# Substitutions in a minibinder against a Flavobacteriales thiol:disulfide interchange protein

The target is a thiol:disulfide interchange protein from Flavobacteriales.

Target sequence: MKNLKIYLICFATINFSLLLSQDKIPSINLKTIDGKTINTKSLSNKNGLTVYSFWATWCVPCINELDDIDKDIEKWKEANVNVIAVSTDDSRTKRRVRPMINGKNWDFAIYLDENQDLKRALNISGIPHTIVVKGNKIIYRRIGYKPGDEKNLYEFILSQKEKYDEKT

Starting sequence of the 70-residue minibinder: MSKEELMEKFKELKGLSNEEFLKRFKEIQKEYPELIRKYGDDIYDELIEQGEDKKFADLLQFYIIEFYNQ

Predicted complex (target, then binder):
């Protein structure tokens, strides 16, 4: 062995990184726009990836990201990616969610985190915030949005889809 | 002008085509921008409580939210 110290450091670093990469999507109840309860466990994408986009009706950069994703939503569907927009609107603004959705006609799922339980469980301090989930494991996080970030996200997803397909 | 009078002006948009709805909404927005900022969410709530068509109320509120975000 070339350097036992190097192997121990690399082993410890790899194990620490694996523990961090084992962050999981928590089991949290969300609301549909019609007020029905749905749990994050039922949103798992067994054969692909899930993108959770945390937004609010007052968050212009969030809305711009969702608009930009929607422009190419068919590519995301073809890549077997579920896009889920999670509203973080509170009691003052949650009534705006249904009108916004009906006006935008976004072709992805929208759920409400009305009490912000999911946002808090994920330690999300602000929006826009985007995560990618494989099974129940969080494999990507991004804070903020600027035009083009959705294309970089899509390229990341394609790279993970190739790895996912190879494992199956 | 009152919240109620603004709401009655918005009710004139019922049944318009999407193009005419937006055109008429922007005319009202230009004339009463401060009333819309003050009462927009209250108008939506009241339309729903009155049993107005949800599709109409939602479309109106969508344009009000778009105005808020300008």
């Amino acid at each position: 062995m070339k350097n036992l110290k190097i192997y121990l450091i690399c082993f410890a670093t790899i194990n620490f990184s694996l523990l961090l990469s084992q962050d999981k999507i928590p089991s949290i109840n969300l609301k549909t726009i019609d007020g029905k309860t749905i749990n994050t466990k039922s949103l798992s994408n067994k054969n692909g990836l899930t993108v959770y986009s945390f937004w609010a009706t007052w968050c212009v950069p969030c809305i711009n990201e969702l608009d930009d994703i929607d422009k190419d939503i068919e590519k995301w569907k073809e890549a077997n990616v579920n896009v889920i927009a999670v509203s973080t609107d509170d009691s003052r603004t949650k009534r705006r969610v249904r009108p916004m959705i009906n006006g935008k006609n976004w072709d992805f799922a929208i759920y409400l985190d009305e009490n912000q339980d999911l946002k808090r469980a994920l330690n999300i301090s602000g929006i826009p915030h985007t995560i990618v989930v494989k099974g129940n494991k969080i494999i990507y996080r991004r804070i903020g949005y600027k035009p083009g970030d959705e294309k970089n996200l899509y390229e990341f997803i394609l790279s993970q889809k190739e790895k996912y397909d190879e494992k199956t | 002008m009152s919240k109620e009078e603004l709401m009655e002006k918005f009710k004139e948009l019922k049944g318009l085509s999407n193009e005419e709805f937006l055109k008429r909404f922007k005319e009202i927005q230009k004339e009463y921008p401060e009333l819309i900022r003050k009462y927009g969410d209250d108008i939506y709530d009241e339309l729903i409580e009155q049993g107005e068509d949800k599709k109409f109320a939602d479309l109106l509120q969508f344009y009000i939210i778009e105005f808020y975000n300008q």

All structures and binding outcomes described here are computed predictions rather than measurements.

1. The first design carries Ile36→Val in helix 3 of the binder, where isoleucine makes no lasting contact with the target. From what the model says, the substitution likely enhances binding over the starting sequence. Valine, shorter by a methylene group, does not engage the target either, so the contacts do not explain the gain. This design becomes the parent, the best sequence so far, on which the next design is built and against which it is judged.

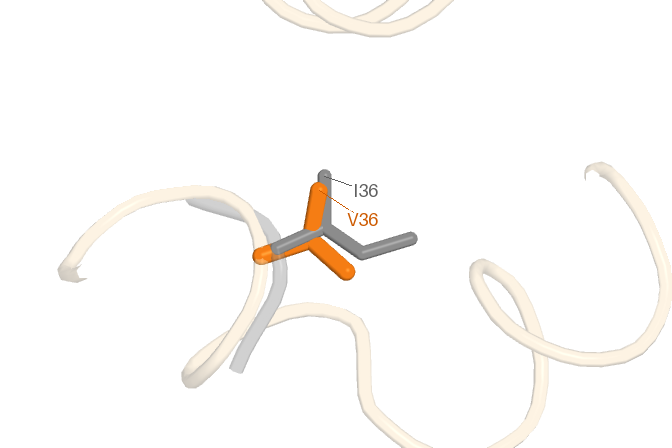
Ile36→Val, with the old side chain in gray and the new one in orange; target residues, blue in close-ups, are too distant to appear here. These views use one predicted model apiece and draw its polar contacts as dashes; the text goes by what most predictions agree on, which may be fewer bonds.

2. Asp58→Glu + Ile65→Tyr alters helix 4. Asp58 forms a salt bridge with target Arg98, rests against Pro99 and hydrogen-bonds to Asn102, while Ile65 lies against target Arg96 and Met100. With this pair, the binder is predicted to bind much less tightly. The model finds no reliable placement for it on the target. Both replacements are larger and may crowd a close fit, although their effects cannot be separated here. The parent is retained.

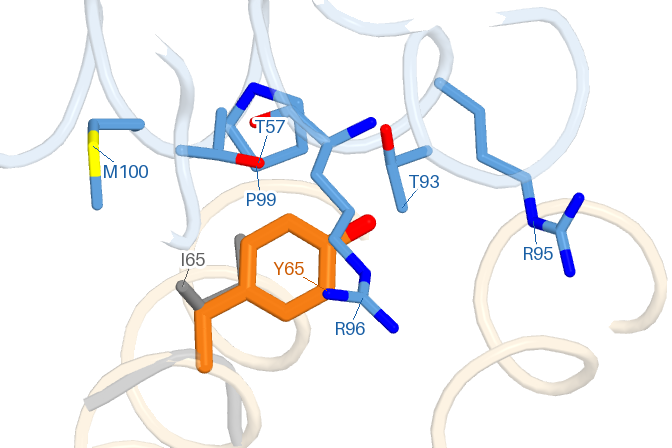
Ile65→Tyr, superimposed on the parent's pose, with target residues including Arg96, Pro99 and Met100.

3. Ser2→Thr + Phe25→Tyr changes the binder's N-terminal loop and helix 2, at positions with no persistent target contact. The computed call is that binding is up. The new residues add a methyl and a hydroxyl group, respectively, but neither gains a steady partner on the target. An effect on the binder's own fold is conceivable, though the contacts offer no explanation. Both substitutions are carried forward.

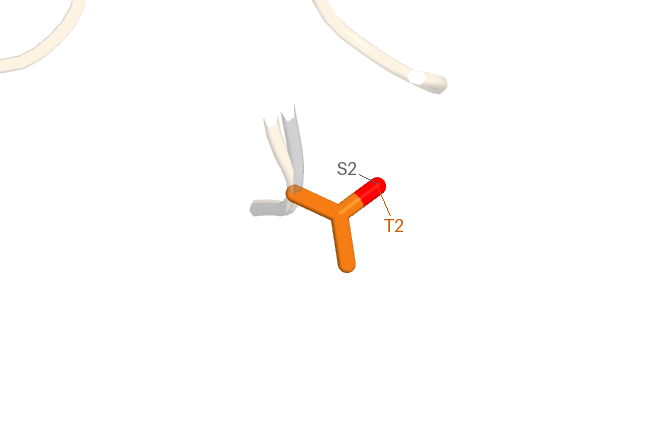
Ser2→Thr, with no target residue near enough to be drawn.

4. Glu46→Leu replaces an acidic residue of helix 3 that does not consistently touch the target. Under this substitution, the interface is expected to become neither appreciably stronger nor weaker. Leucine is likewise unengaged, which suggests that the charge at this position matters little to recognition. The substitution is not kept.

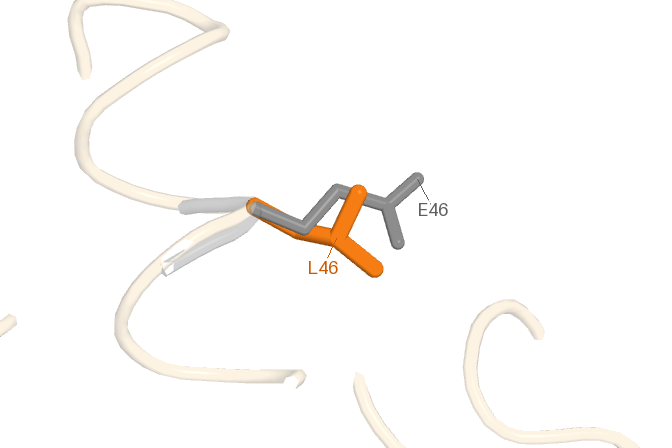
Glu46→Leu, with no target residue within drawing distance.

5. Asp41→Ser + Asp45→Glu changes two other acidic residues of helix 3. Both lie against target Arg95 and form salt bridges with it, and Asp41 also pairs with target Arg96. In the prediction, the combination makes the binder bind far worse. No dependable complex emerges. Serine removes a negative charge and glutamate moves another farther from the backbone, so either could disturb the pairing with the arginines. The parent is unchanged.

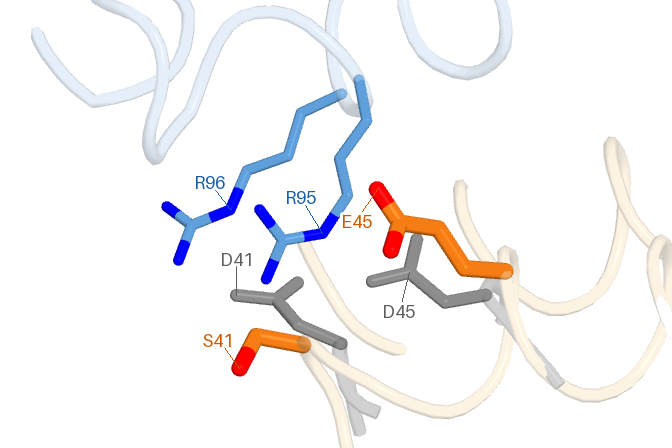
Asp41→Ser + Asp45→Glu, overlaid on the parent's pose beside target Arg95 and Arg96.

6. Asp58→Ser alters only the binder aspartate that meets target Arg98, Pro99 and Asn102. With it applied, predicted binding is greatly reduced. The model cannot place the binder with confidence. Serine can form hydrogen bonds, but it is shorter and uncharged, and probably cannot hold the arginine and asparagine together as the carboxylate does. The design is discarded.

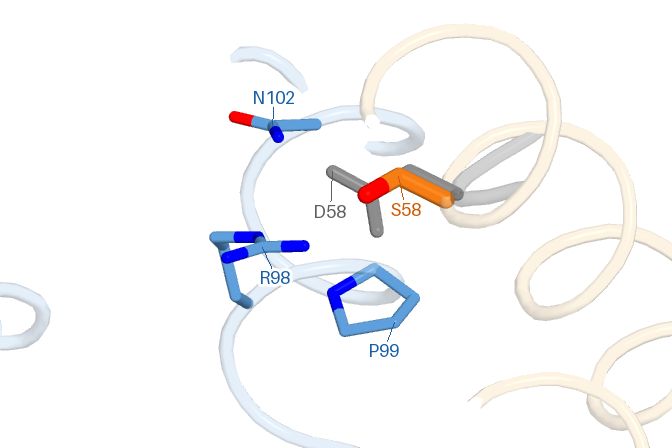
Asp58→Ser, laid onto the parent's pose, with target Arg98, Pro99 and Asn102.

7. Asp58→Glu, now on its own, lengthens the same partner of target Arg98, Pro99 and Asn102 while preserving its charge. According to the model, it likely diminishes binding by a wide margin. Glu58 lies against target Arg98 and Pro99 and keeps the hydrogen bond to Asn102, but the salt bridge is gone, and binder Asp45 no longer rests on target Arg95. The site seems to need a carboxylate at the particular reach of aspartate. The parent keeps Asp58.

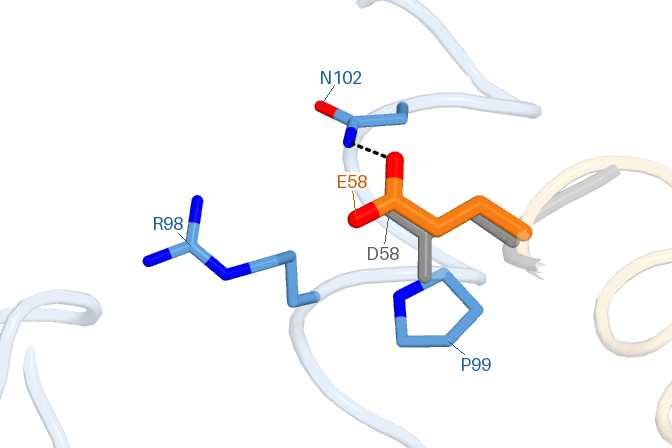
Asp58→Glu beside target Arg98, Pro99 and Asn102.

8. Tyr44→Val replaces a helix 3 residue that lies against target Arg95 and Pro99 and hydrogen-bonds to Arg98. With valine, the modelled binder appears to hold the target much less tightly. Val44 makes no sustained contact, and binder Asp41 also loses its packing against target Arg95. A short, branched side chain presumably cannot span the gap that the ring fills, and it has no hydroxyl to offer the arginine. Tyr44 stays.

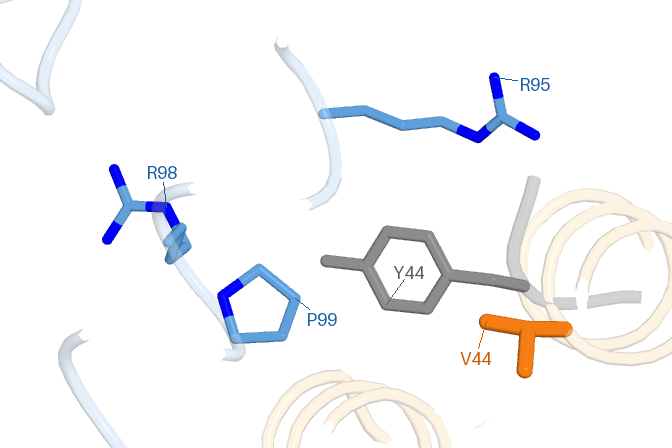
Tyr44→Val with target Arg95, Arg98 and Pro99.

9. Phe62→Tyr + Asn69→Gln modifies helix 4. Phe62 sits against target Met100, Gly103 and Lys104, while Asn69 hydrogen-bonds to the backbone of target Thr57 and touches Val60. The model's call is that binding is sharply down. Gln69 preserves both interactions, whereas Tyr62 retains only target Gly103. The added hydroxyl may keep the ring from settling against the target helix, although a cost from the longer glutamine cannot be excluded. Neither substitution is adopted.

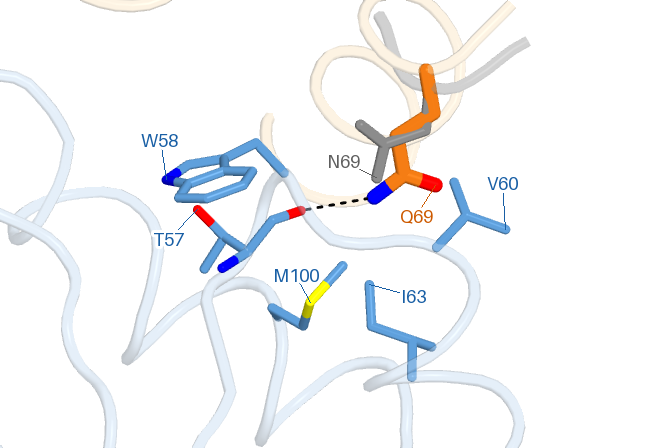
Asn69→Gln with target residues including Thr57, Trp58 and Val60.

10. Tyr44→Lys + Asn69→Tyr replaces the binder's ring at target Arg95, Arg98 and Pro99 and its amide at target Thr57 and Val60. Under these substitutions, the interface is predicted to become far weaker. The bound arrangement is too uncertain for contacts to be assigned. Lysine would bring positive charge toward the arginines, and tyrosine may be too bulky to approach the target backbone; either could be responsible. The parent stands.

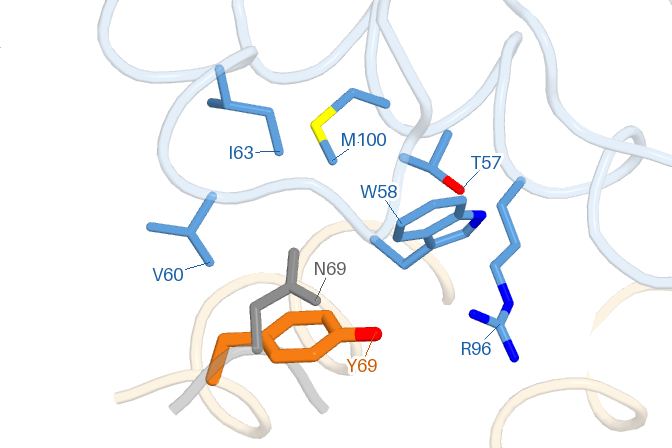
Asn69→Tyr, superimposed on the parent's pose, with target residues including Thr57, Trp58, Val60 and Ile63.

11. Ile65→Lys changes a helix 4 residue that, in the current parent, rests against target Arg96. The substitution is computed to make the binder bind much worse. No well-defined binding mode is found. A likely reason is that a compact, nonpolar side chain suits the hydrocarbon stem of the arginine, whereas lysine is longer, needs solvation and carries a like charge. Ile65 is kept.

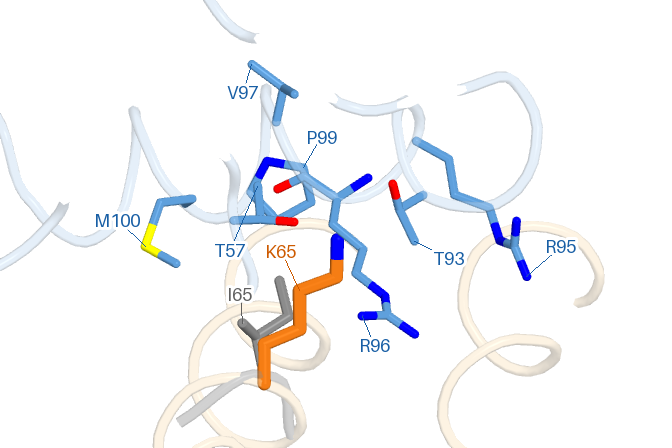
Ile65→Lys, overlaid on the parent's pose, with target residues including Arg96, Pro99 and Met100.

12. Tyr44→Arg + Asp45→Ser alters neighbours in helix 3. The tyrosine contacts target Arg95, Arg98 and Pro99, and the aspartate forms a salt bridge with Arg95. With both applied, binding is expected to be severely reduced. The model does not settle on a trustworthy complex. Adding a positive charge while removing a negative one plausibly spoils the match to this basic surface. The pair is dropped.

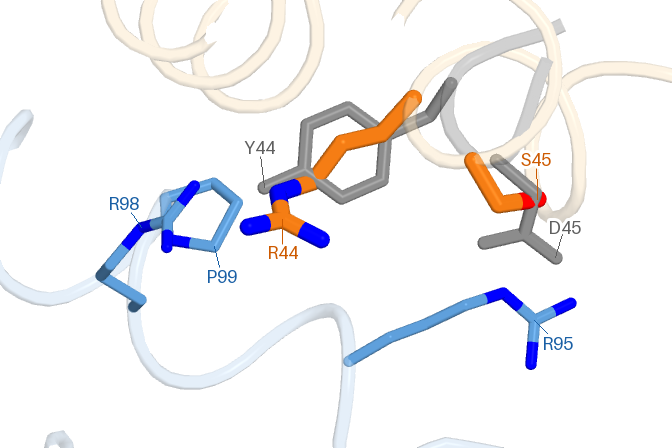
Tyr44→Arg + Asp45→Ser, laid onto the parent's pose, with target Arg95, Arg98 and Pro99.

13. Tyr44→Arg + Lys54→Ile again replaces the tyrosine at target Arg95, Arg98 and Pro99, this time together with a helix 4 lysine that sits near the like charge of Arg98. From what the model says, the pair likely diminishes binding. Ile54 has no steady contact, and Arg44 now places its own positive charge near target Arg98. Binder Asp42 gains a salt bridge to target Arg95, but binder Asp41 and Asp45 stop packing against that residue. One repulsion seems to have been exchanged for another, with the ring's contacts lost as well. The parent is retained.

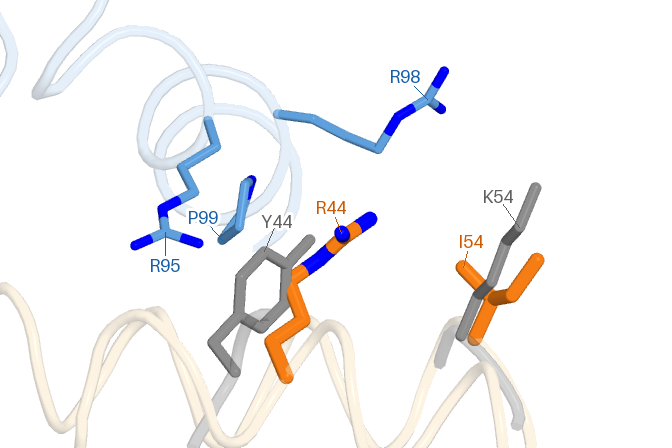
Tyr44→Arg + Lys54→Ile with target Arg95, Arg98 and Pro99.

14. Leu13→Met + Gln61→Met changes a helix 1 residue with no regular target contact and a helix 4 residue that touches target Pro99. With these substitutions, the binder is predicted to bind far more tightly. Met61 keeps the proline contact and also lies against target Arg96, while Met13 stays out of the interface. A flexible, nonpolar methionine may fit the proline ring and arginine stem better than a polar amide does. This points to Met61, although neither substitution is tested alone. Both pass into the new parent.

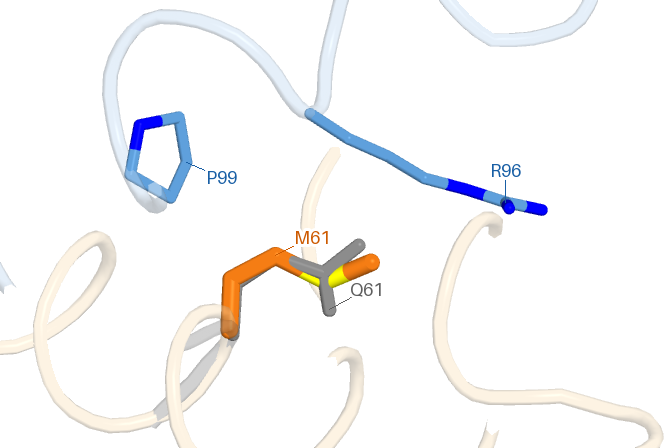
Gln61→Met beside target Arg96 and Pro99.

15. Asp41→Glu + Glu66→Val changes the helix 3 aspartate that pairs with target Arg95 and Arg96, and a helix 4 glutamate that only grazes target Lys104. Here the computed call is that binding is down. Glu41 keeps only the salt bridge to target Arg96, and Val66 has no lasting contact. Binder Phe62 gains packing against target Pro99, but binder Tyr44 and Tyr68 lose theirs against target Arg95 and Arg96, respectively. The longer acid may be poorly placed to engage both arginines, though the valine could also contribute. Neither is carried forward.

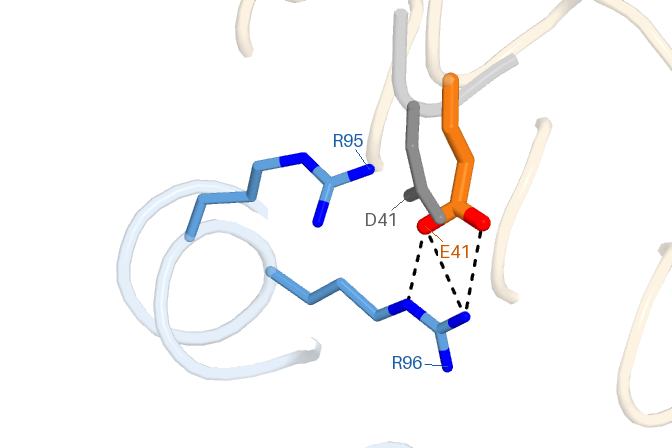
Asp41→Glu with target Arg95 and Arg96.

16. Lys54→Trp + Asp58→Glu replaces the binder lysine near target Arg98 and the aspartate that contacts target Arg98, Pro99 and Asn102. Under this pair, the modelled interface becomes weaker. Trp54 merely brushes the arginine, while Glu58 packs against it and retains the aspartate's interactions, this time including the salt bridge. However, binder Tyr44 loses its hydrogen bond to target Arg98, and binder Phe62 its contact with target Lys104. Together with design 7, this suggests that glutamate's extra length unsettles other contacts whether or not the salt bridge forms; the tryptophan's share is unresolved. The parent is unchanged.

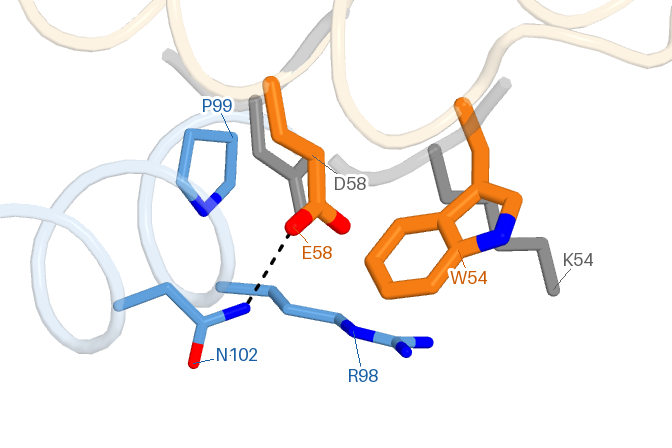
Lys54→Trp + Asp58→Glu with target Arg98, Pro99 and Asn102.

17. Tyr44→Glu + Asp58→Phe replaces two binder residues that both contact target Arg98 and Pro99, with the tyrosine also reaching Arg95 and the aspartate Asn102. In the prediction, this makes the binder bind far worse. No credible bound arrangement results. The design still supplies an acid and an aromatic ring, but in exchanged positions, so each chemistry probably suits only its own site. The substitutions are not kept.

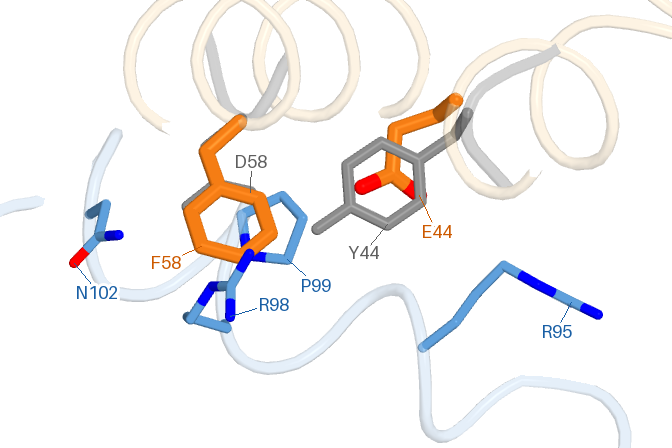
Tyr44→Glu + Asp58→Phe, superimposed on the parent's pose, with target Arg95, Arg98, Pro99 and Asn102.

The best design overall is design 14, which carries Ser2→Thr + Leu13→Met + Phe25→Tyr + Ile36→Val + Gln61→Met. It is predicted to bind far better than the starting sequence, and its interface is modelled with confidence.

Final sequence: MTKEELMEKFKEMKGLSNEEFLKRYKEIQKEYPELVRKYGDDIYDELIEQGEDKKFADLLMFYIIEFYNQ

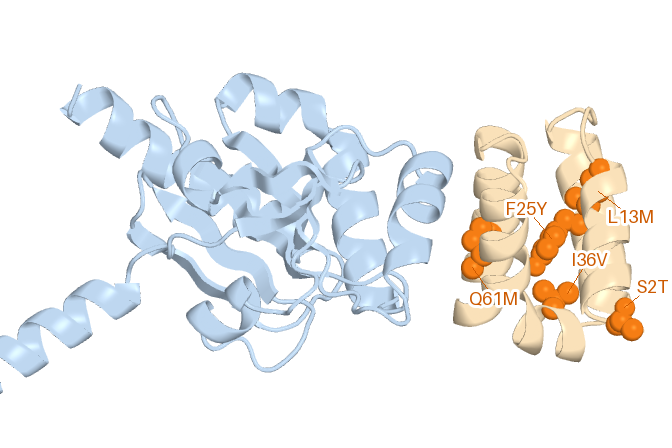
The whole final complex, with the target in pale blue, the binder in pale orange and the side chains that differ from the start as orange spheres.

The predictions favor a binder whose helices 3 and 4 meet the target's basic helical stretch, from Arg95 to Lys104, with short acids and well-fitted nonpolar groups. Aspartate is preferred at binder positions 41 and 45, facing target Arg95 and, for position 41, also Arg96. It is likewise preferred at position 58, facing target Arg98 and Asn102. The evidence is firmest at 58, where serine and glutamate each cause a large predicted loss alone; positions 41 and 45 are varied only in combinations.

Around target Pro99, the predictions favor tyrosine at binder position 44, which offers both a broad ring and a hydrogen bond, and hydrophobic residues along helix 4: Met61, Phe62 and Ile65. Single substitutions support Tyr44 and Ile65, whereas the case for Met61 and Phe62 rests on pairs. Near the binder's C-terminus, Tyr68 lies against target Arg96 and Asn69 reaches the backbone of target Thr57, although the former is never varied and the latter never alone.

The changes to avoid, on these predictions, are new positive charges facing the target's arginines, lengthened or neutralized interface aspartates, loss of the ring at binder position 44 and, less certainly, added bulk at positions 62, 65 and 69. Conservative substitutions away from the interface can also improve predicted binding, for reasons the contacts do not reveal.